Mutating a minibinder against ApaG

The target is protein ApaG from Shewanella denitrificans.

Target sequence: MSFPIDSIKIKVESHFLAQQSSLLEGKYVFSYTVTIVNLSDINVTLKSRHWIITDANGAESQVKGPGVVGETPTIAPNNAYQYTSGTVFETPVGFMHGRYTMESGLGETFEASIPSFRLAMPGVMQ

Starting minibinder, the first reference: MKDYKKYEDKRVVLTIIEDGKIKEYENALVIEVSEKGDVVAVFFNDEGKAKAVKKPDEDVELEPYVPN

This is the structural model for those sequences.
């Protein structure tokens, strides 16, 4: 394995979408914005995603699929790719983590880990 | 050595020198600040493309970004 995987940095920011949420119906809607940075000197292409999603009751679900937001972006050296997507929880707090399957410009396939992040309605247990 | 670790994972105003000119980028995201003080940040250039820099802390200025 020759691609330096640690040259791919991933950051996730989440936001609670109050107007799309319904506390009475137990629907807690969040957006999350992912930033993927390529610090290597080789192009990388995002091929697929795998999310592991856990609510506050410990219920786990998974999302797998090609690309992100309908794209399989190629990220050039010293460039970043940013996208926003959404998720709905039945609890006011939840967690997500996962991985991207990526391909280097040299044809090597590797996985980049997405660090766990918390999604929480404002004011819930700091 | 600047104490920029506090900006990790935060939106900032990023100031760097590009081609001998001072450039300022609002709403930049700090991805990582190493123990050595290297700053990795993402900003959008004048064409709207997301770019990244990795620079020692003496080569960048970071200020809080306060959107209103």
């Amino acid at each position: 394995m020759s691609f330096p995987i640690d040259s791919i940095k991933i950051k996730v920011e989440s936001h609670f979408l109050a107007q799309q949420s319904s506390l009475l119906e137990g629907k807690y809607v969040f957006s999350y914005t992912v930033t993927i940075v390529n610090l290597s000197d080789i192009n990388v292409t995002l091929k697929s995603r795998h999310w592991i999603i856990t609510d506050a009751n410990g219920a786990e679900s998974q999302v797998k699929g090609p690309g992100v937001v309908g794209e399989t972006p190629t990220i050039a050296p010293n460039n970043a790719y940013q996208y926003t997507s959404g998720t709905v929880f039945e609890t006011p707090v939840g967690f997500m983590h996962g991985r991207y399957t990526m391909e280097s410009g040299l044809g090597e396939t590797f996985e980049a880990s997405i660090p766990s992040f918390r999604l929480a309605m404002p004011g819930v247990m700091q | 050595m600047k104490d920029y670790k506090k900006y990790e994972d935060k939106r900032v105003v990023l100031t760097i020198i590009e081609d001998g000119k001072i450039k300022e980028y609002e709403n930049a995201l700090v991805i990582e600040v190493s123990e050595k003080g290297d700053v990795v940040a993402v900003f959008f250039n004048d064409e709207g493309k997301a770019k990244a820099v990795k620079k020692p802390d003496e080569d960048v200025e970071l200020e809080p970004y306060v959107p209103n």

All structures and binding outcomes here are computed predictions, with no affinity measurements behind them.

The first mutant changes the binder's leucine 29 to glutamate, isoleucine 31 to threonine, valine 42 to alanine and lysine 51 to serine. Predicted binding is greatly reduced. In the reference, Leu29 and Ile31 on strand 2 and Val42 on strand 3 cover a patch of target strands that includes Thr35, Val37 and Ala80, while Lys51 on strand 4 hydrogen bonds to the target's Asn79. The mutant cannot be placed reliably on ApaG. Stripping away so much nonpolar surface is a plausible cause, though no single mutation can be blamed. The starting design stays the reference.

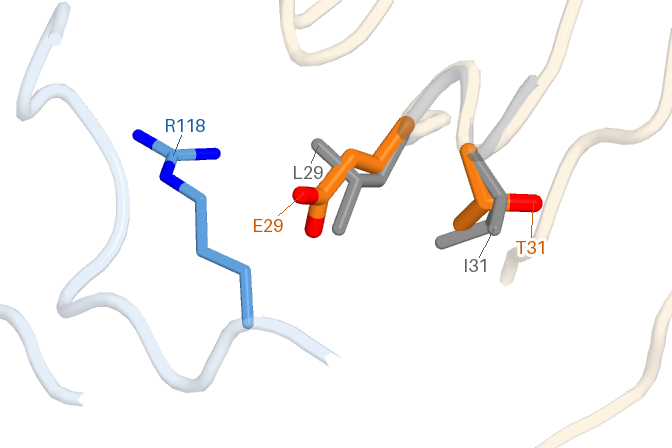
Isoleucine 31 to threonine and leucine 29 to glutamate are shown with target Arg118 and the old binder laid onto the new pose, with old side chains in gray, new ones in orange and target residues in blue. Only one of the repeated predictions is pictured each time, with dashes for its possible hydrogen bonds; a bond that most other predictions lack is treated as absent in the text.

The next mutant combines aspartate 9 to tyrosine, arginine 11 to leucine, phenylalanine 44 to asparagine and alanine 50 to phenylalanine. It is predicted to bind worse and is dropped. On the binder's first strand, Asp9 and Arg11 form salt bridges with the target's Lys11 and Glu13, respectively, which uncharged replacements cannot do. Binder Phe44 and Ala50 lie against target Gln82 and Ala80. The new binding position is too uncertain to say what replaces these contacts.

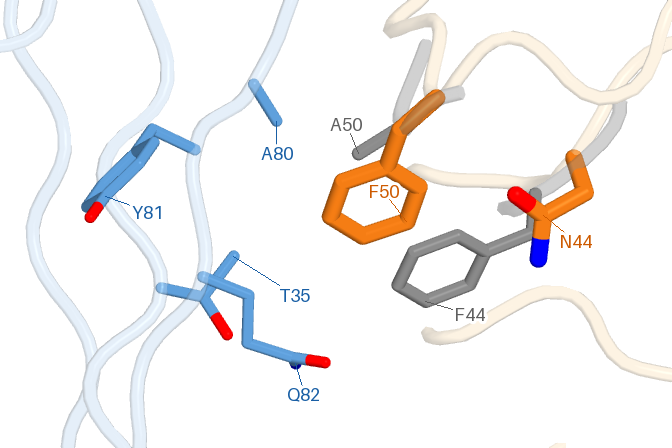
Alanine 50 to phenylalanine and phenylalanine 44 to asparagine appear with target Thr35, Ala80, Tyr81 and Gln82.

Tyrosine 4 to leucine, glutamate 32 to glycine, alanine 50 to leucine and alanine 52 to threonine come next. This mutant underperforms badly in silico, so the reference stands. The binder's Tyr4 sits in a loop with no lasting contact, but its Glu32 pairs with target Lys9. Ala50 and Ala52, on strand 4, make backbone hydrogen bonds to the backbone of target Ala80 and Asn78, as neighboring strands do in a sheet. The mutant has no dependable bound arrangement. Losing the charge pair, loosening strand 2 with glycine or crowding the strand pairing could each contribute.

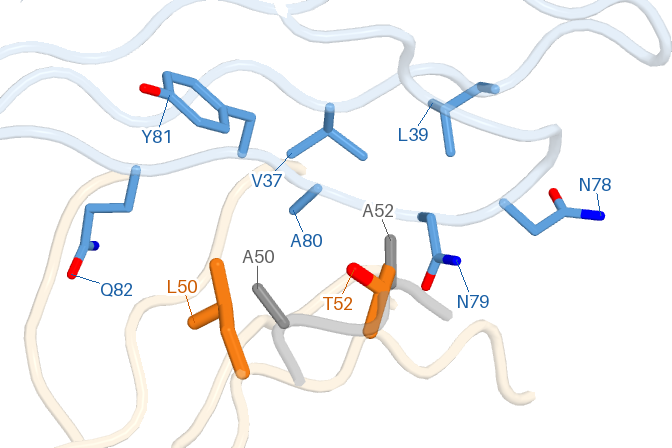
Alanine 50 to leucine and alanine 52 to threonine are drawn with target Val37, Leu39 and Asn78 through Gln82.

With leucine 29 to asparagine alone, predicted binding is reduced. Leucine rests against the target's Glu13 and Thr35, whereas the polar asparagine only grazes Gln82. The binder also loses Arg11's salt bridge, Asp9's packing against target Lys11 and Ile31's against target Lys9, although its Lys54 picks up target Leu39. This suggests that a nonpolar side chain at 29 helps seat the surrounding residues. Leucine is kept.

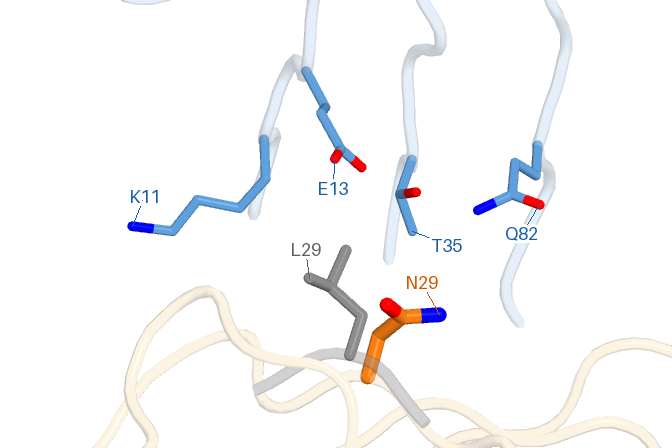
Leucine 29 to asparagine is shown with target Lys11, Glu13, Thr35 and Gln82.

Another mutant carries isoleucine 31 to phenylalanine, phenylalanine 44 to leucine and lysine 51 to leucine. Predicted binding is essentially unchanged. The larger Phe31 keeps isoleucine's contacts with target Lys9, Lys11 and Val37, reaches Ile10 and Thr35 too, and gains a backbone hydrogen bond to Lys11. Leu51 still touches target Asn79, but the hydrogen bond now comes from binder Lys49. Meanwhile Leu44 lets go of target Gln82, and Leu29 loses its packing. Gains and losses appear to cancel, and none of these mutations is carried forward.

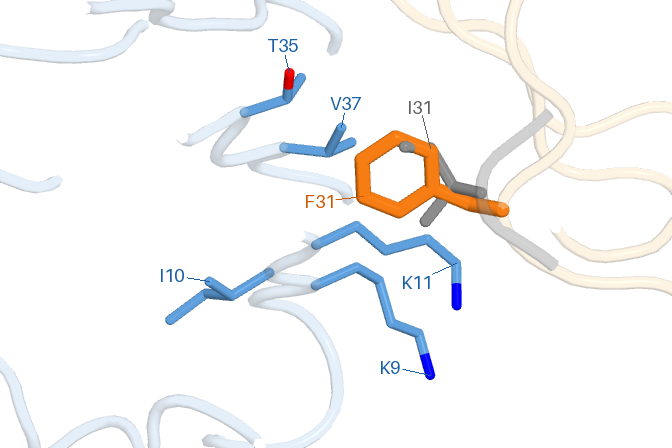
Isoleucine 31 to phenylalanine appears with target Lys9, Ile10, Lys11, Thr35 and Val37.

Changing only aspartate 9 to tryptophan sharply reduces predicted binding. Aspartate lies against the target's Lys11 and pairs with its positive charge, while the tryptophan mutant finds no convincing way to sit on ApaG. Either the missing charge or the bulky ring could be responsible, and this mutant alone cannot separate the two. It is discarded.

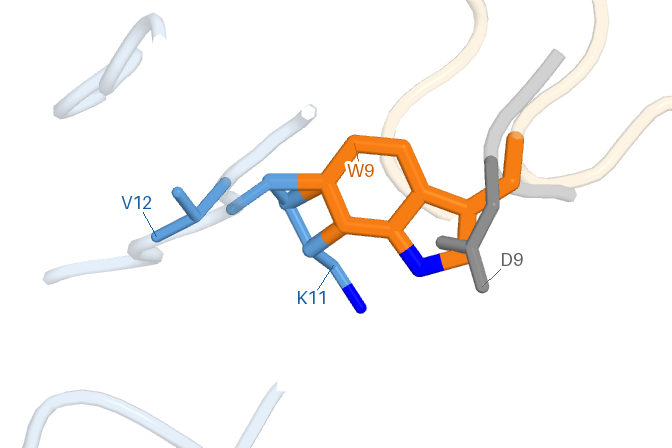
Aspartate 9 to tryptophan is drawn with target Lys11 and Val12.

Alanine 50 to methionine, also a single mutation, is predicted to bind better. Met50 preserves the backbone hydrogen bond and packing with target Ala80, and its longer side chain extends to Gln82. Elsewhere, binder Lys54 meets target Leu39, while Leu29 comes away from target Glu13 and Thr35. A flexible, unbranched nonpolar chain probably covers more of the target strand without disturbing the backbone pairing. This mutant becomes the reference.

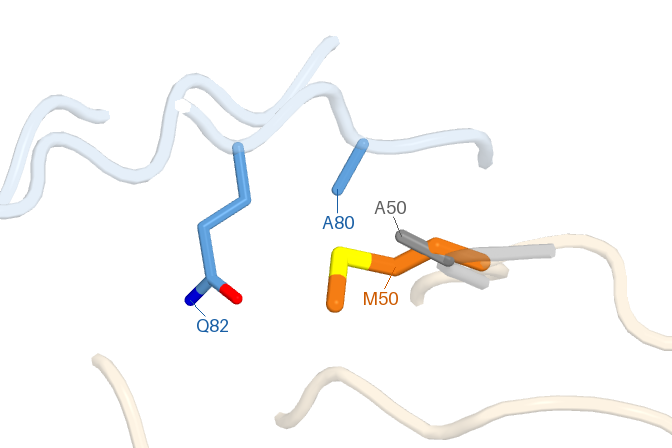
Alanine 50 to methionine is shown with target Ala80 and Gln82.

Onto that design go isoleucine 22 to glutamate, glutamate 35 to lysine and valine 40 to isoleucine. Predicted binding is slightly improved. Of these binder positions, only 40, on strand 3, consistently touches ApaG. Both valine and isoleucine make a nonpolar contact there with target Leu39, although binder Lys54 now loses its own. Isoleucine's extra carbon may help, but so might the charge changes outside the interface. All three mutations pass into the new reference.

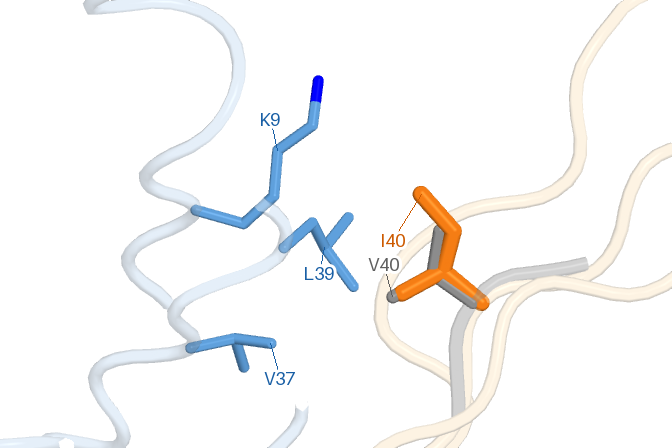
Valine 40 to isoleucine appears with target Lys9, Val37 and Leu39.

The following mutant brings aspartate 9 to glycine, aspartate 38 to isoleucine, phenylalanine 43 to tyrosine and tyrosine 65 to tryptophan. It outperforms the reference in silico and takes its place. Gly9 gives up the salt bridge and merely brushes target Lys11, and the other three positions have no regular contact with ApaG before or after. The contacts therefore do not explain the gain. They do show that this salt bridge is dispensable here, which suggests that bulk, more than lost charge, is the trouble with tryptophan at position 9.

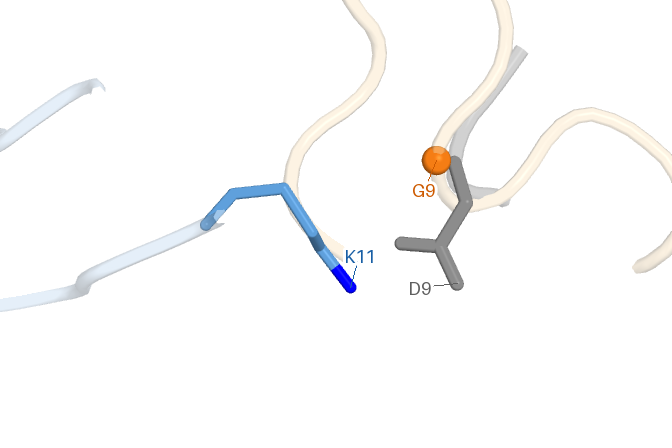
Aspartate 9 to glycine is drawn with target Lys11.

Valine 66 to isoleucine leaves predicted binding about where it is. This binder position lies in a loop near the end of the chain, and neither side chain engages the target, so the added carbon presumably has nothing to offer the interface. The reference keeps valine.

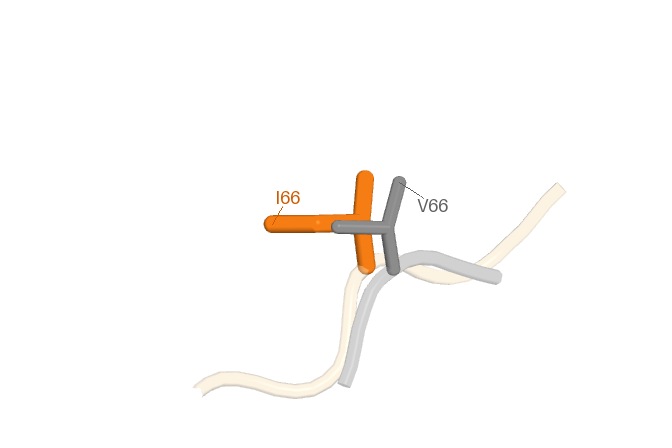
Valine 66 to isoleucine is shown with no target residue close enough to draw.

Next are tyrosine 7 to phenylalanine, isoleucine 40 to valine, alanine 41 to valine and aspartate 46 to glutamate. The mutant is predicted to bind about as well as the reference. Val40 still meets target Leu39, and the other mutated residues make no persistent contact. Binder Glu32 and Lys54 gain packing against target Lys9 and Leu39, while Ala52 loses its packing against target Asn78. Either branched side chain seems adequate at 40. These mutations are not retained.

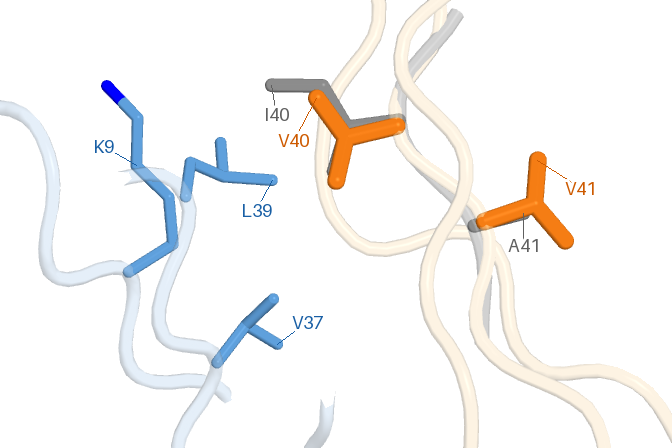
Isoleucine 40 to valine and alanine 41 to valine appear with target Lys9, Val37 and Leu39.

With arginine 11 to tyrosine, methionine 50 to glutamine, lysine 51 to tyrosine and alanine 52 to glutamate, predicted binding falls steeply. These mutations remove the positive partner of target Glu13 and rewrite the stretch of strand 4 that runs along target Asn78, Asn79 and Ala80. No trustworthy complex emerges, so the new contacts are unknown. A polar residue at 50 and a larger, charged one at 52 may suit this close pairing poorly, but neither is tested alone. The reference is unaltered.

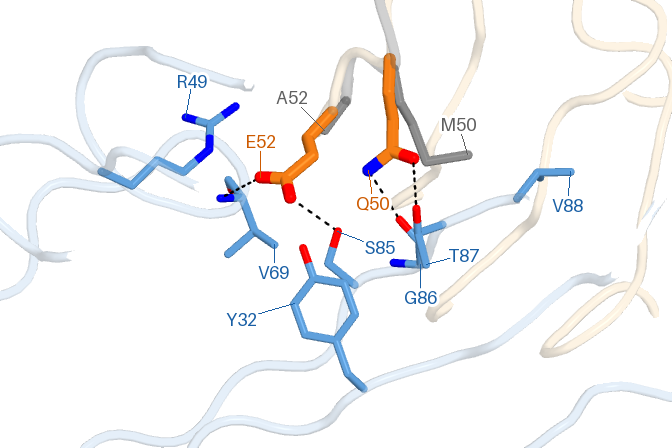
Methionine 50 to glutamine and alanine 52 to glutamate are shown with the old binder laid onto the new pose, alongside target Tyr32, Arg49, Val69 and Ser85 through Val88.

A further mutant has glutamate 22 to isoleucine, isoleucine 40 to valine, methionine 50 to leucine and tryptophan 65 to tyrosine. It roughly matches the reference in silico and is not adopted. Leu50 holds the backbone hydrogen bond and packing with target Ala80 but leans on Tyr81 instead of Gln82. Val40 stays against target Leu39, positions 22 and 65 remain out of contact, and Lys51 loses its hydrogen bond to target Asn79. Leucine thus looks acceptable at 50, which points toward its companion mutations as the problem in the earlier Leu50 mutant, although the backgrounds differ.

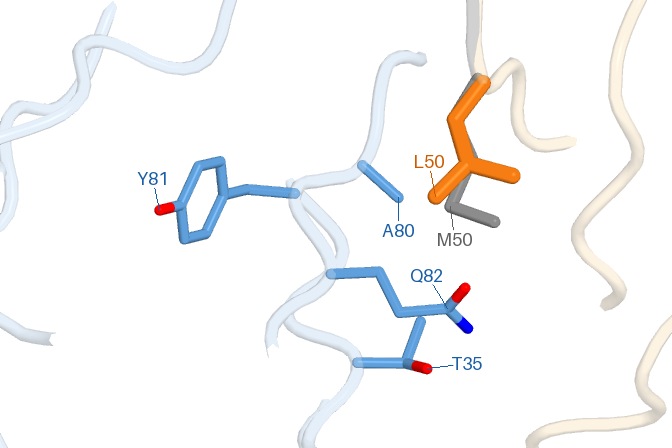
Methionine 50 to leucine is drawn with target Thr35, Ala80, Tyr81 and Gln82.

Methionine 1 to leucine, lysine 10 to glutamine, aspartate 19 to lysine and phenylalanine 44 to threonine are tried together. The mutant is predicted to bind slightly better and becomes the reference. None of these binder positions has a stable target contact before or after, including Phe44, which by now no longer rests on target Gln82. The contacts offer no explanation for the small gain.

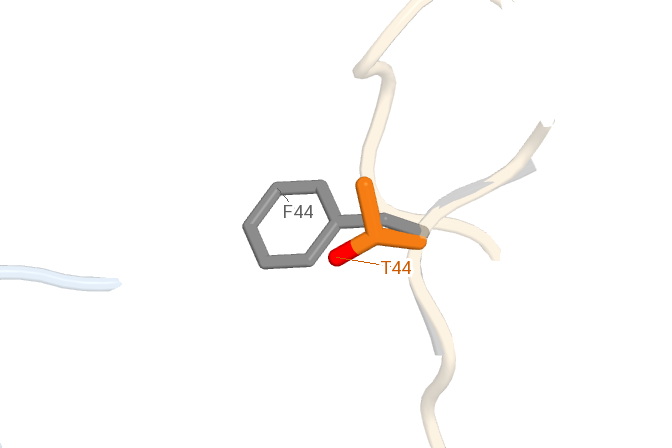
Phenylalanine 44 to threonine is shown with no target residue near enough to include.

That mutant is the best design overall, with a confidently modelled interface and far better predicted binding than the start. It carries Leu1, Gly9, Gln10, Lys19, Glu22, Lys35, Ile38, Ile40, Tyr43, Thr44, Met50 and Trp65.

Final sequence: LKDYKKYEGQRVVLTIIEKGKEKEYENALVIEVSKKGIVIAVYTNDEGKMKAVKKPDEDVELEPWVPN

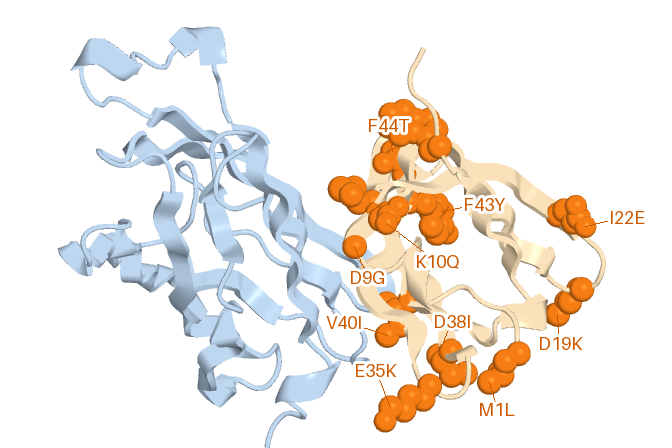
The whole final complex has the target in pale blue and the binder in pale orange, with side chains that differ from the start as orange spheres.

For ApaG, the predictions favor a binder strand that pairs with target Ala80 and Asn78 through the backbone at positions 50 and 52. Position 50 does best with a longer nonpolar side chain: methionine is the only mutation shown to help on its own, and leucine appears tolerated. Lys51 supplies a seemingly replaceable hydrogen bond to target Asn79, and every improved design keeps a small alanine at 52.

Beside that strand, the predictions favor a nonpolar binder face. Leu29, back in contact in the final design, lies on target Glu13 and Thr35, Ile31 on Lys9 and Val37, Ile40 or Val40 on Leu39, and Val42 on Thr35, Val37 and Ala80. Binder Arg11 and Glu32 complement the charges of target Glu13 and Lys9.

The clearest things to avoid are a polar residue at 29 and a bulky aromatic at 9, where glycine is accepted. Enlarging Ala52 or removing the charge of Arg11 or Glu32 also accompanies reduced predicted binding, though these changes are only seen alongside other mutations.